Q: The site in question belongs to the UPF0102 protein DRI71_00315 from Bacteroidota. It puts acidic helix residues beside greasy side chains, an exposed tryptophan and strand backbone with hydrogen bonds to offer. How can one nanobody answer charge, grease and backbone at once? Residues are numbered sequentially along each chain shown.

Target: MINRKRIGDRGEDNAVNFLLANGYEVLQRNFRFGRGEVDIIAQKSEILVFIEVKTRKNTNYGYPETFLSEPQQERIHLAAEEYVIQNKWQGNIRFDIISILWDADTSNFEHFEDAF

Starting nanobody: QVQLVESGGGLVQAGGSLRLSCAASGFTSSNYIAHWYRQAPGKEREWVAAITSRGDRTHYADSVKGRFTISRDNAKNTVYLQMNSLKPEDTAVYYCNVIATVGGSSYLSYWGQGTQVTVSS

Here is the predicted structure of the unmutated complex.
């Protein structure tokens, strides 16, 4: 029986490996502040990127904005704000989605830059 | 066009007060993080204070805690720095920095040109 926490952890681990392979430096995972949470915080080319990982089991495609509800986006922005302030980040920031389509142990990655 | 215009700097005696303003225009909303930085001659730029987009949280460098207060008026799209009990070591050019969007998903870092604060002994 598949553990739902383990499935989520595997998806996030695979997203990290994808980012590293694409020249990102991963700075932090599972950053939380109050009710806010960000799955992955990464950096590339002086841009700080806040990344939400979405794991899907079927081929239903949607636009990036349909992956996250407005309350979910607000929670991510809340955590991102605190991270920026705590780390005194003075550069550009970006909010991305990595969508992972799971089929058994096979995964397809789609990286939506500037998603939300 | 995005513009940040600082004002309120000047010459003041030690122990005095000044209020700096940062007027922001060209943004699509008041949904931006704001900072104050300062730079003394020959030194690296130093973070001073930050305020969240809603104004509900503020943060300060240890060197200014209890003396400086950051605030914002989102209806006027303006960020303030109230500086009390000023010391000669507070002498610097003070810069406003915001991280904001202007109609896209990307959040960009914008800087004003700065305002000079000089504190005499």

A: The structures and outcomes here are computed, not measured: each effect is judged by how a structure prediction model rates the interface. In the starting model, the nanobody's CDR2 faces the target's acidic helix, where its Arg57 forms a salt bridge with Glu82. CDR3 covers the strand and nearby loops, with its Ile99 against Trp89 and Ile93, and its Tyr107 pairing backbone to backbone with Ile93.

Q: Trial 1 takes this start as the template and tries I33V/R54N/S105G, one mutation in each CDR. What happens?

A: It is expected to help, and all three mutations enter the template. In CDR1, Ile33 rests on the target's Glu81, Val84 and Ile85; the smaller Val33 keeps Glu81 and Ile85. Position 54 in CDR2 has no steady contact either way. In CDR3, Ser105 hydrogen-bonds to the backbone of Asp114, while Gly105 only grazes that residue. Contacts are lost rather than gained, so they don't explain the result.

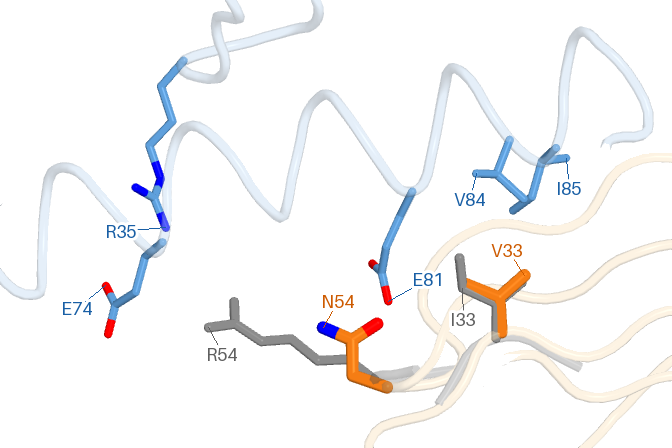
I33V and R54N on the nanobody (old side chains gray, new ones orange), near the target's Glu74, Glu81, Val84 and Ile85 (blue). These views use one predicted model apiece and draw its polar contacts as dashes; the text goes by what most predictions agree on, which may be fewer bonds.

Q: Trial 2 is V33I/G105L/S109G, which restores the original CDR1 isoleucine and changes two CDR3 positions. Does it hold up?

A: No, it is expected to hurt badly, and the template stays. The model doesn't settle on a binding pose, so the new contacts can't be read. In the template, the Ser109 side chain hydrogen-bonds to the backbone of the target's Gln90, and its own backbone bonds to Asn92. Glycine has no side chain to make the first of these, which may contribute, but the trial doesn't separate the three changes.

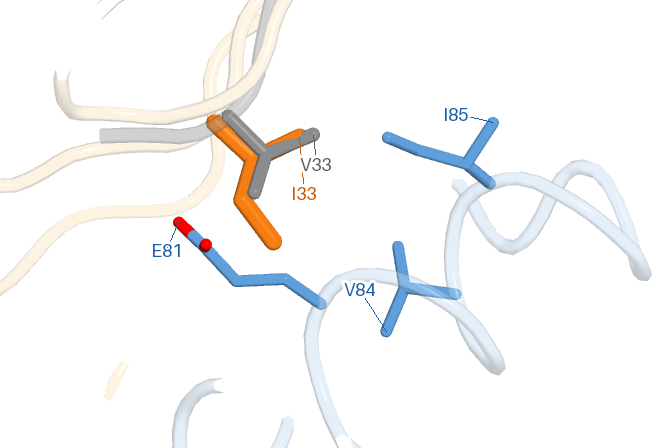
V33I in CDR1, with the target's Glu81, Val84 and Ile85.

Q: Trial 3 tries I99T/Y107T/S109Y, all in CDR3. How does the template take it?

A: The modelled interaction gets much weaker, with no dependable pose. Ile99 sits against the target's Trp89, Gln90 and Ile93. Tyr107 covers His77, Ile93 and Phe95. Threonine is smaller and more polar than either, so it probably covers these greasy surfaces less well. S109Y also changes the residue that bonds to Gln90 and Asn92, so the blame is shared.

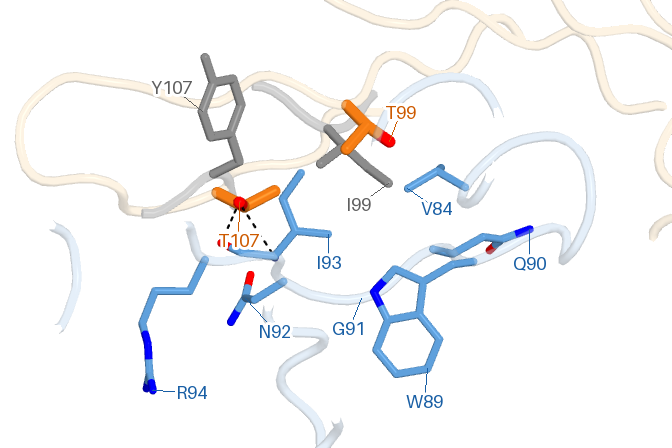
Y107T and I99T in CDR3, with target residues including Trp89, Gln90 and Ile93.

Q: In trial 4, G105A/S106K/S109F again changes only CDR3. What is predicted?

A: A large loss, and the template is unchanged. Ser106 hydrogen-bonds to the target's Asp114 through both backbone and side chain, and Ser109 holds Gln90 and Asn92. Phe109 is bulkier and has no hydroxyl to replace serine's bond, a likely part of the problem. Lys106 could in principle attract Asp114, but the model finds no trustworthy arrangement that shows it doing so.

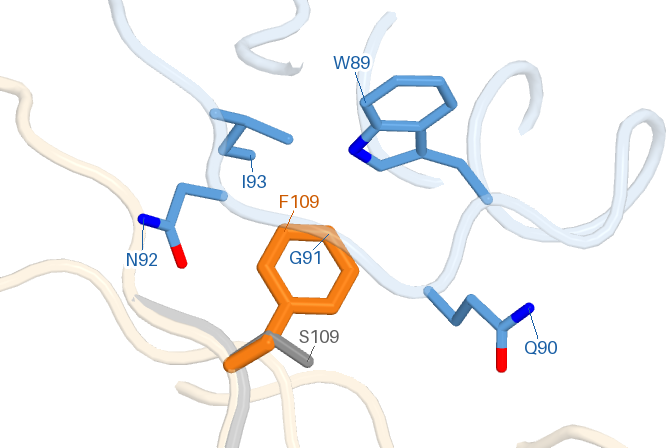
S109F laid onto the earlier design's pose, with the target's Trp89, Gln90, Gly91, Asn92 and Ile93.

Q: Trial 5 moves to CDR2 with N54R/G55L/D56A. Position 54 gets its original arginine back. Does that matter?

A: The set is expected to help, and it joins the template. Asn54 touches nothing steadily, whereas Arg54 forms salt bridges with the target's Glu74 and Glu81 and lies against His77 and Leu78. Leu55 now reaches Leu78, where Gly55 had no steady contact. Ala56, like Asp56, makes none. Opposite charges plausibly favor Arg54, yet the same arginine made no steady contact in the start, so its neighbors may matter too.

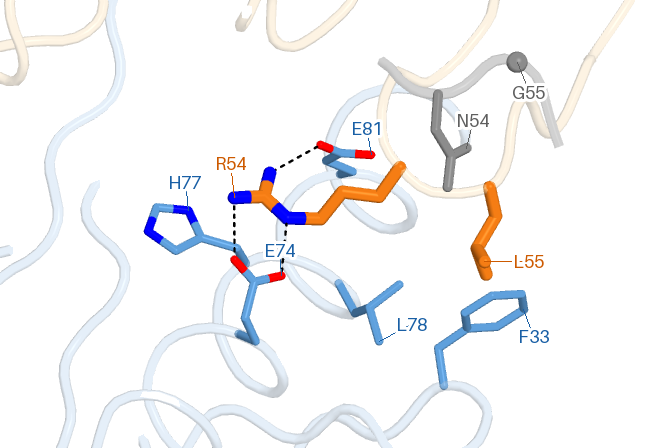
N54R and G55L in CDR2, with the target's Phe33, Glu74, His77, Leu78 and Glu81.

Q: Trial 6 is T52P/R54K/S106N. Lysine keeps the positive charge at position 54, so is the template's grip preserved?

A: Apparently not: the mutations are expected to hurt severely, and they are dropped. Thr52 rests on the target's Glu81 and Ile85, Arg54 bridges Glu74 and Glu81, and Ser106 bonds to Asp114. The prediction gives no reliable pose with the replacements. Since lysine is also positive, loss of charge can't be the reason, and the old contacts don't show which change is to blame.

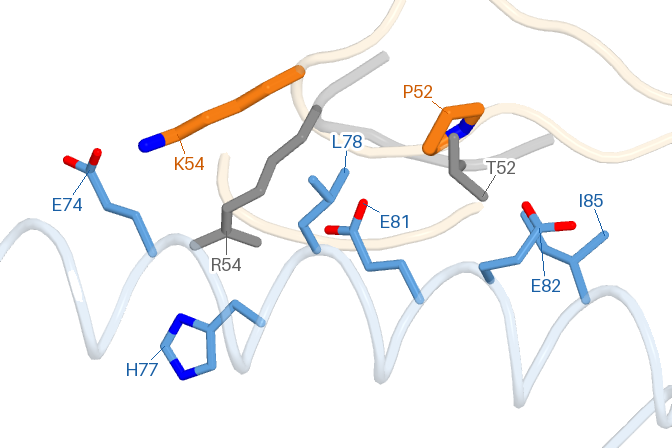
R54K and T52P in CDR2, with target residues including Glu74, Glu81 and Ile85.

Q: Trial 7 combines V33L/R54L/S106G, across all three CDRs. What does the model say?

A: The modelled interaction gets far weaker, this time with contacts that can be compared. Leu54 still meets the target's Leu78 but loses the salt bridges to Glu74 and Glu81, as an uncharged side chain must. Gly106 keeps its backbone bond to Asp114 and loses the side-chain one. Leu33 touches Val84 and Ile85 but no longer Glu81. Elsewhere, the nanobody's Tyr32 lets go of His77. The template stays.

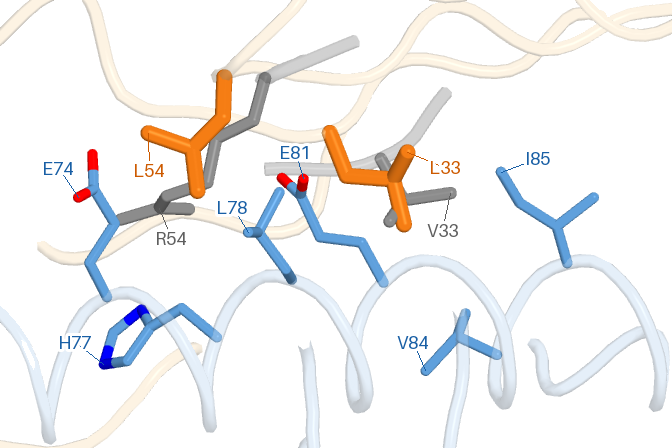
R54L and V33L, with target residues including Glu74, Leu78, Glu81 and Ile85.

Q: Trial 8 tests A100V/T101P/L108V in CDR3. Two of these positions have no steady target contact, so can they matter?

A: As a set, they are expected to help, and all three are carried forward. Val100 and Pro101 still make no steady contact, and Val108 only brushes Asn92, which Leu108 covered more firmly. The gains lie elsewhere: Gly105 pairs backbone to backbone with the target's Phe95, Tyr37 bonds to the backbone of Lys88, and Ser53 regains a side-chain bond to Glu81. Tyr32 loses His77. Proline is rigid, so it may steady the loop, but that is only an inference.

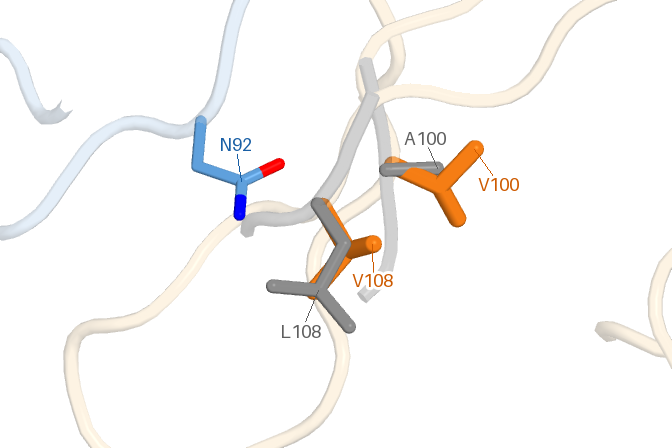
L108V and A100V in CDR3, with the target's Asn92.

Q: Trial 9 applies L55G/I99K/G105S to that template. How does it fare?

A: Very poorly: it is expected to hurt a great deal, and the template stands. Leu55 lies against the target's Phe33 and Leu78, and Ile99 against Trp89, Gln90 and Ile93. Gly105 pairs by backbone with Phe95 and Asp114. Lysine's charge is probably ill suited to the greasy surroundings of position 99, while Gly55 gives up a greasy side chain. The pose is too uncertain to divide the loss.

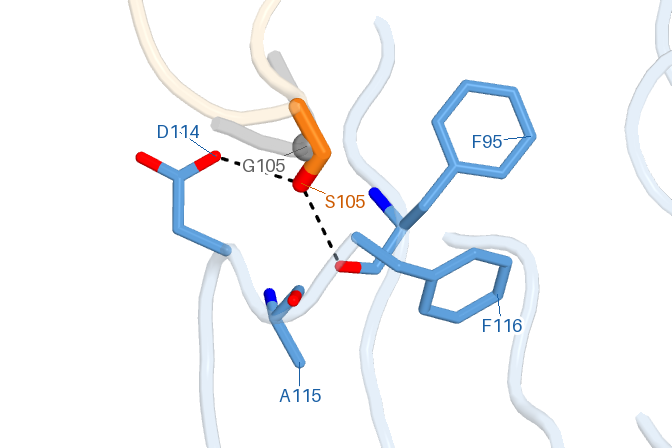
G105S in CDR3, with the target's Phe95, Asp114, Ala115 and Phe116.

Q: Trial 10 is A50R/H59S/I99L, with two mutations in CDR2 and a mild swap in CDR3. Is it tolerated?

A: It isn't, by a wide margin, and nothing is kept. Ala50 and His59 both rest on the target's Ile85. Arg50 brings a long, charged side chain to a place where a small one fits, which may crowd the interface. Leu99 stays greasy, so lost greasiness wouldn't explain a fault there. With no firm pose, its part remains open.

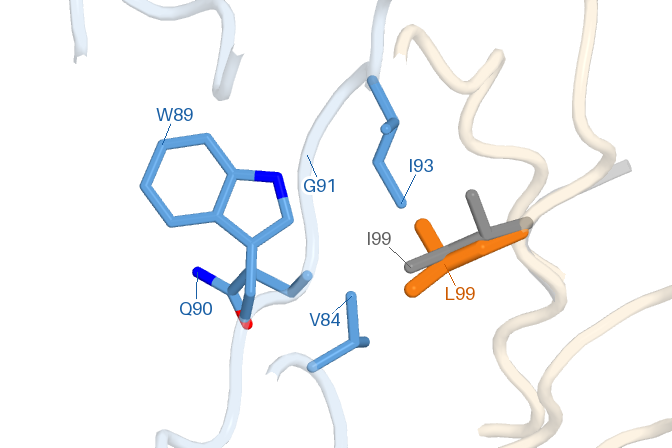
I99L laid onto the earlier design's pose, with the target's Val84, Trp89, Gln90, Gly91 and Ile93.

Q: Trial 11 tries T52P/G104E/G105K. What becomes of the template's contacts?

A: The modelled interaction gets much weaker, so the template is kept. Pro52 keeps threonine's contacts with the target's Glu81 and Ile85. Lys105 leans on Asp114, Ala115 and Phe116 but loses glycine's backbone pairing with Phe95 and Asp114. Glu104 loses a faint touch on Asp114 and Phe116, perhaps because like charges repel. Further off, His35 loses its bond to the Trp89 backbone, and Tyr37 its bond to Gln90.

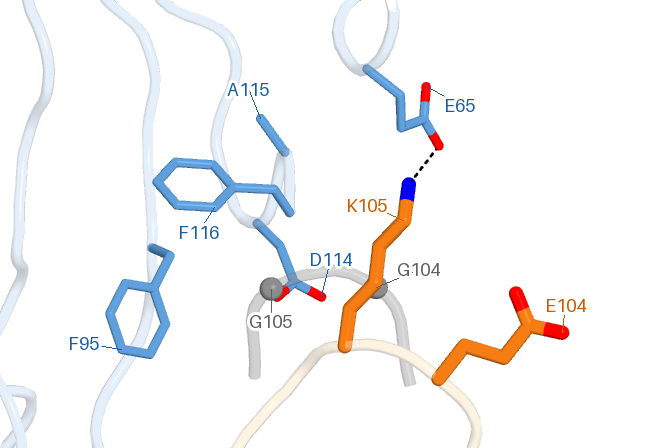
G105K and G104E in CDR3, with target residues including Phe95, Asp114 and Phe116.

Q: Trial 12 is V33S/L55T/R57K. Position 57 stays positive, so does the template's CDR2 contact survive?

A: The model can't place the variant with confidence, and the change is expected to hurt strongly. Arg57 forms a salt bridge with the target's Glu82 and lies against Phe33; Leu55 shares Phe33 and also covers Leu78. Threonine is smaller and more polar than leucine, a plausible weakness there. Lysine could still answer Glu82, so charge alone doesn't account for the loss. The template doesn't change.

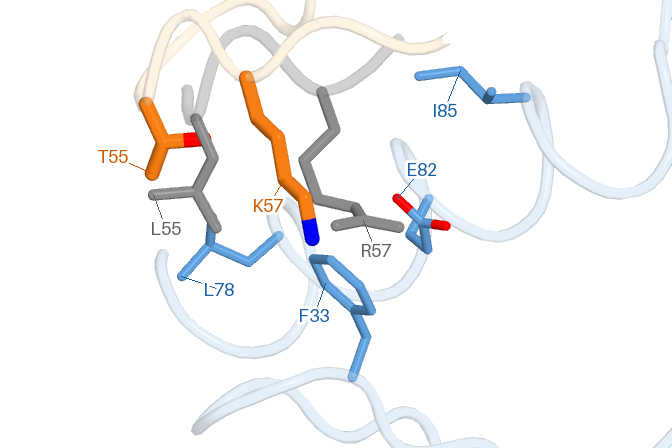
R57K and L55T in CDR2, with the target's Phe33, Leu78, Glu82 and Ile85.

Q: Trial 13 tries V33P/G105S/V108D. Any better?

A: No, the predicted loss is again large, and the template remains. Val33 touches the target's Glu81, Gly105 pairs by backbone with Phe95 and Asp114, and Val108 has only a faint contact with Asn92. Proline's rigidity may disturb CDR1, but no settled pose exists to test that idea or to rank the three mutations.

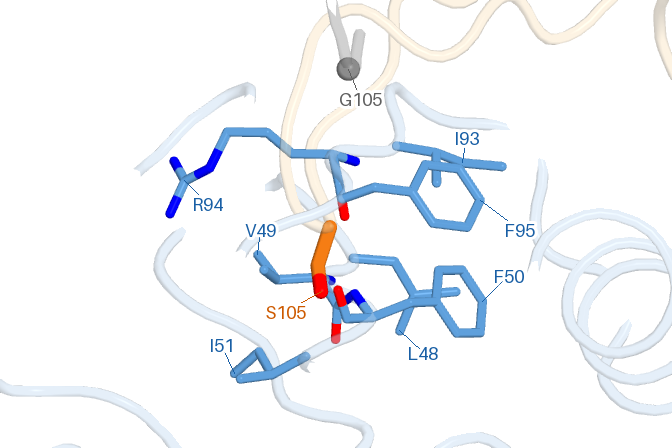
G105S laid onto the earlier design's pose, with target residues including Ile93, Arg94 and Phe95.

Q: Trial 14 is T52K/I99V/S106D. Valine is close to isoleucine; what about the company it keeps?

A: Together they are expected to hurt badly, and the template is retained. Asp106 would put a negative charge where Ser106 bonds to the target's Asp114, so repulsion is a likely factor. Lys52 should suit nearby Glu81 by charge, yet it doesn't rescue the set. Val99 is slightly smaller than the isoleucine that covers Trp89 and Ile93, and its own effect can't be isolated.

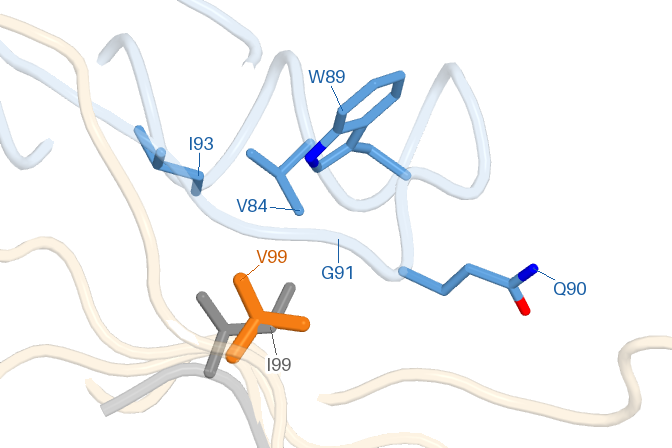
I99V laid onto the earlier design's pose, with the target's Val84, Trp89, Gln90, Gly91 and Ile93.

Q: Trial 15 is I99K/P101T/G105S. The last two restore residues from the start. Does the template lose by it?

A: Yes, heavily, so none of it is kept. I99K and G105S also appear together in trial 9, with the same size of loss. Lysine again takes a charge to the place where Ile99 meets the target's Trp89 and Ile93, a probable mismatch. Pro101 has no steady contact to lose, and without a dependable pose the share of each mutation stays unknown.

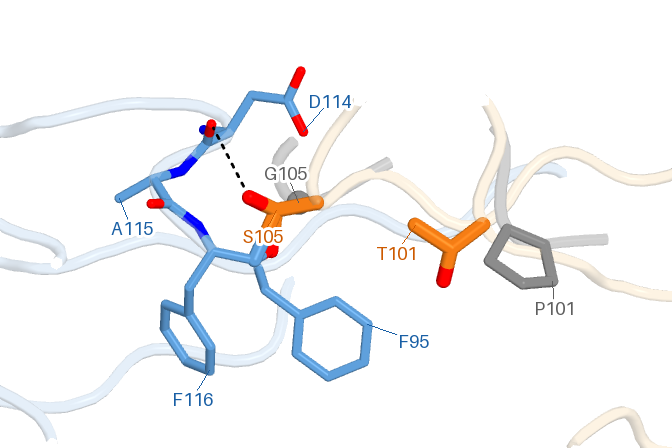
G105S and P101T in CDR3, with the target's Phe95, Asp114, Ala115 and Phe116.

Q: Trial 16 tries S53K/N97Q/Y107N, in CDR2 and CDR3. What follows?

A: A much weaker modelled interaction, and an unchanged template. Ser53 bonds to the target's Glu81 through backbone and side chain, and Asn97 just reaches Gln90. Tyr107 bonds to His77, covers Ile93 and Phe95, and pairs by backbone with Ile93. Asparagine lacks the aromatic ring, which likely costs coverage, though the prediction is too unsettled to exclude the other two changes.

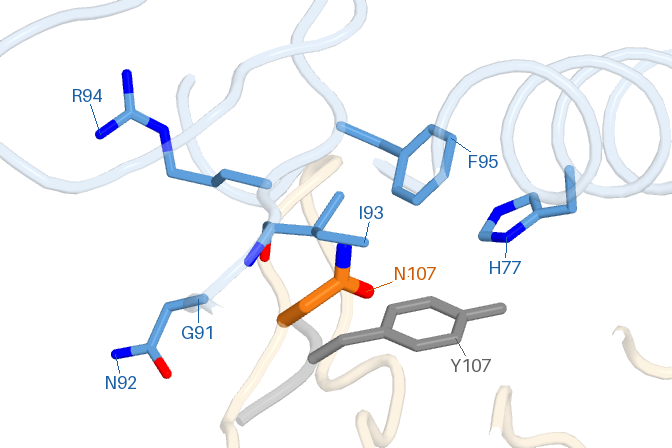
Y107N laid onto the earlier design's pose, with target residues including His77, Ile93 and Phe95.

Q: Trial 17 is T52I/N97S/S106R. Arginine could reach Asp114, so does the template gain?

A: It gains that salt bridge, yet the set is expected to hurt severely and is rejected. Arg106 also comes close to the target's Arg94, and their like charges probably offset some of the benefit. Ile52 keeps Glu81 and Ile85 and adds Glu82, while Ser97 loses the light contact with Gln90. Ser53 loses both bonds to Glu81, and His35 no longer touches Lys88. Tyr107 picks up a bond to Glu81, which isn't enough.

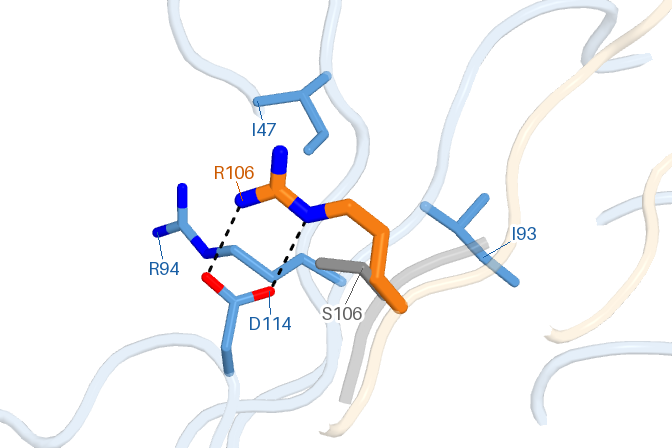
S106R in CDR3, with the target's Ile47, Ile93, Arg94 and Asp114.

Q: Trial 18 is R54Y/R57S/S106R, which takes two arginines out of CDR2 and puts one into CDR3. Where does that leave the template?

A: Where it was, because the mutations are expected to hurt greatly. Arg54 bridges the target's Glu74 and Glu81, and Arg57 bridges Glu82. Neither tyrosine nor serine carries a positive charge to replace them, a likely reason for the loss. S106R is present too, and no clear pose separates its effect.

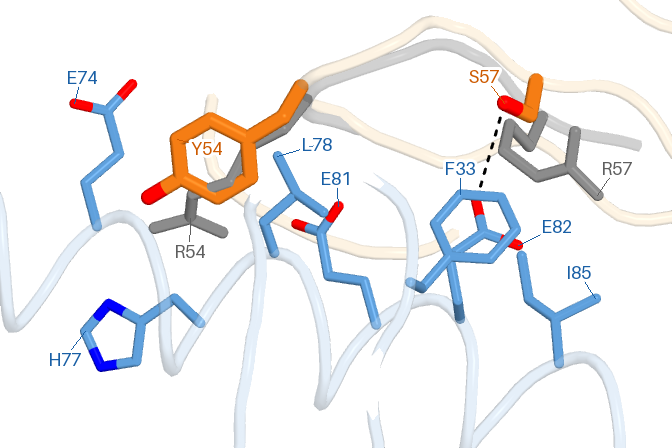
R54Y and R57S in CDR2, with target residues including Glu74, Glu81 and Glu82.

Q: Which design comes out best overall?

A: The template from trial 8. Compared with the start, it carries I33V/G55L/D56A/A100V/T101P/S105G/L108V, with Arg54 back in its original place. It is expected to bind far better than the start, and its modelled interface is confident.

Final nanobody: QVQLVESGGGLVQAGGSLRLSCAASGFTSSNYVAHWYRQAPGKEREWVAAITSRLARTHYADSVKGRFTISRDNAKNTVYLQMNSLKPEDTAVYYCNVIVPVGGGSYVSYWGQGTQVTVSS

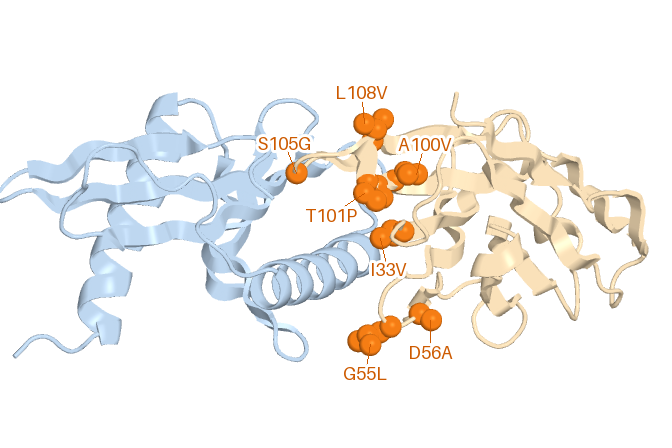
The whole final complex, with the target pale blue, the nanobody pale orange and side chains that differ from the start shown as orange spheres.

Q: So what does this target want from a binder?

A: The predictions favor positive charge facing the acidic helix: Arg54 for Glu74 and Glu81, Arg57 for Glu82. Lysine at either position appears only in losing sets, so arginine is the safer choice, though not proven necessary. Beside them, a greasy Leu55 suits Phe33 and Leu78, and small Ala50 suits Ile85.

In CDR3, they favor greasy Ile99 against Trp89 and Ile93, and aromatic Tyr107 over His77, Ile93 and Phe95. Small, polar Ser106 and Ser109 serve Asp114 and the Gln90 to Asn92 stretch, while Gly105 allows backbone pairing with Phe95 and Asp114. Val33 is the favored CDR1 choice, but its separate effect is unknown.

The things to avoid are a charge at position 99, bulk at 109, an acid at 106 and the loss of the CDR2 arginines. These are cautions rather than rules, because every trial changes several residues at once. Even a new salt bridge, as with Arg106, may not repay what is lost around it.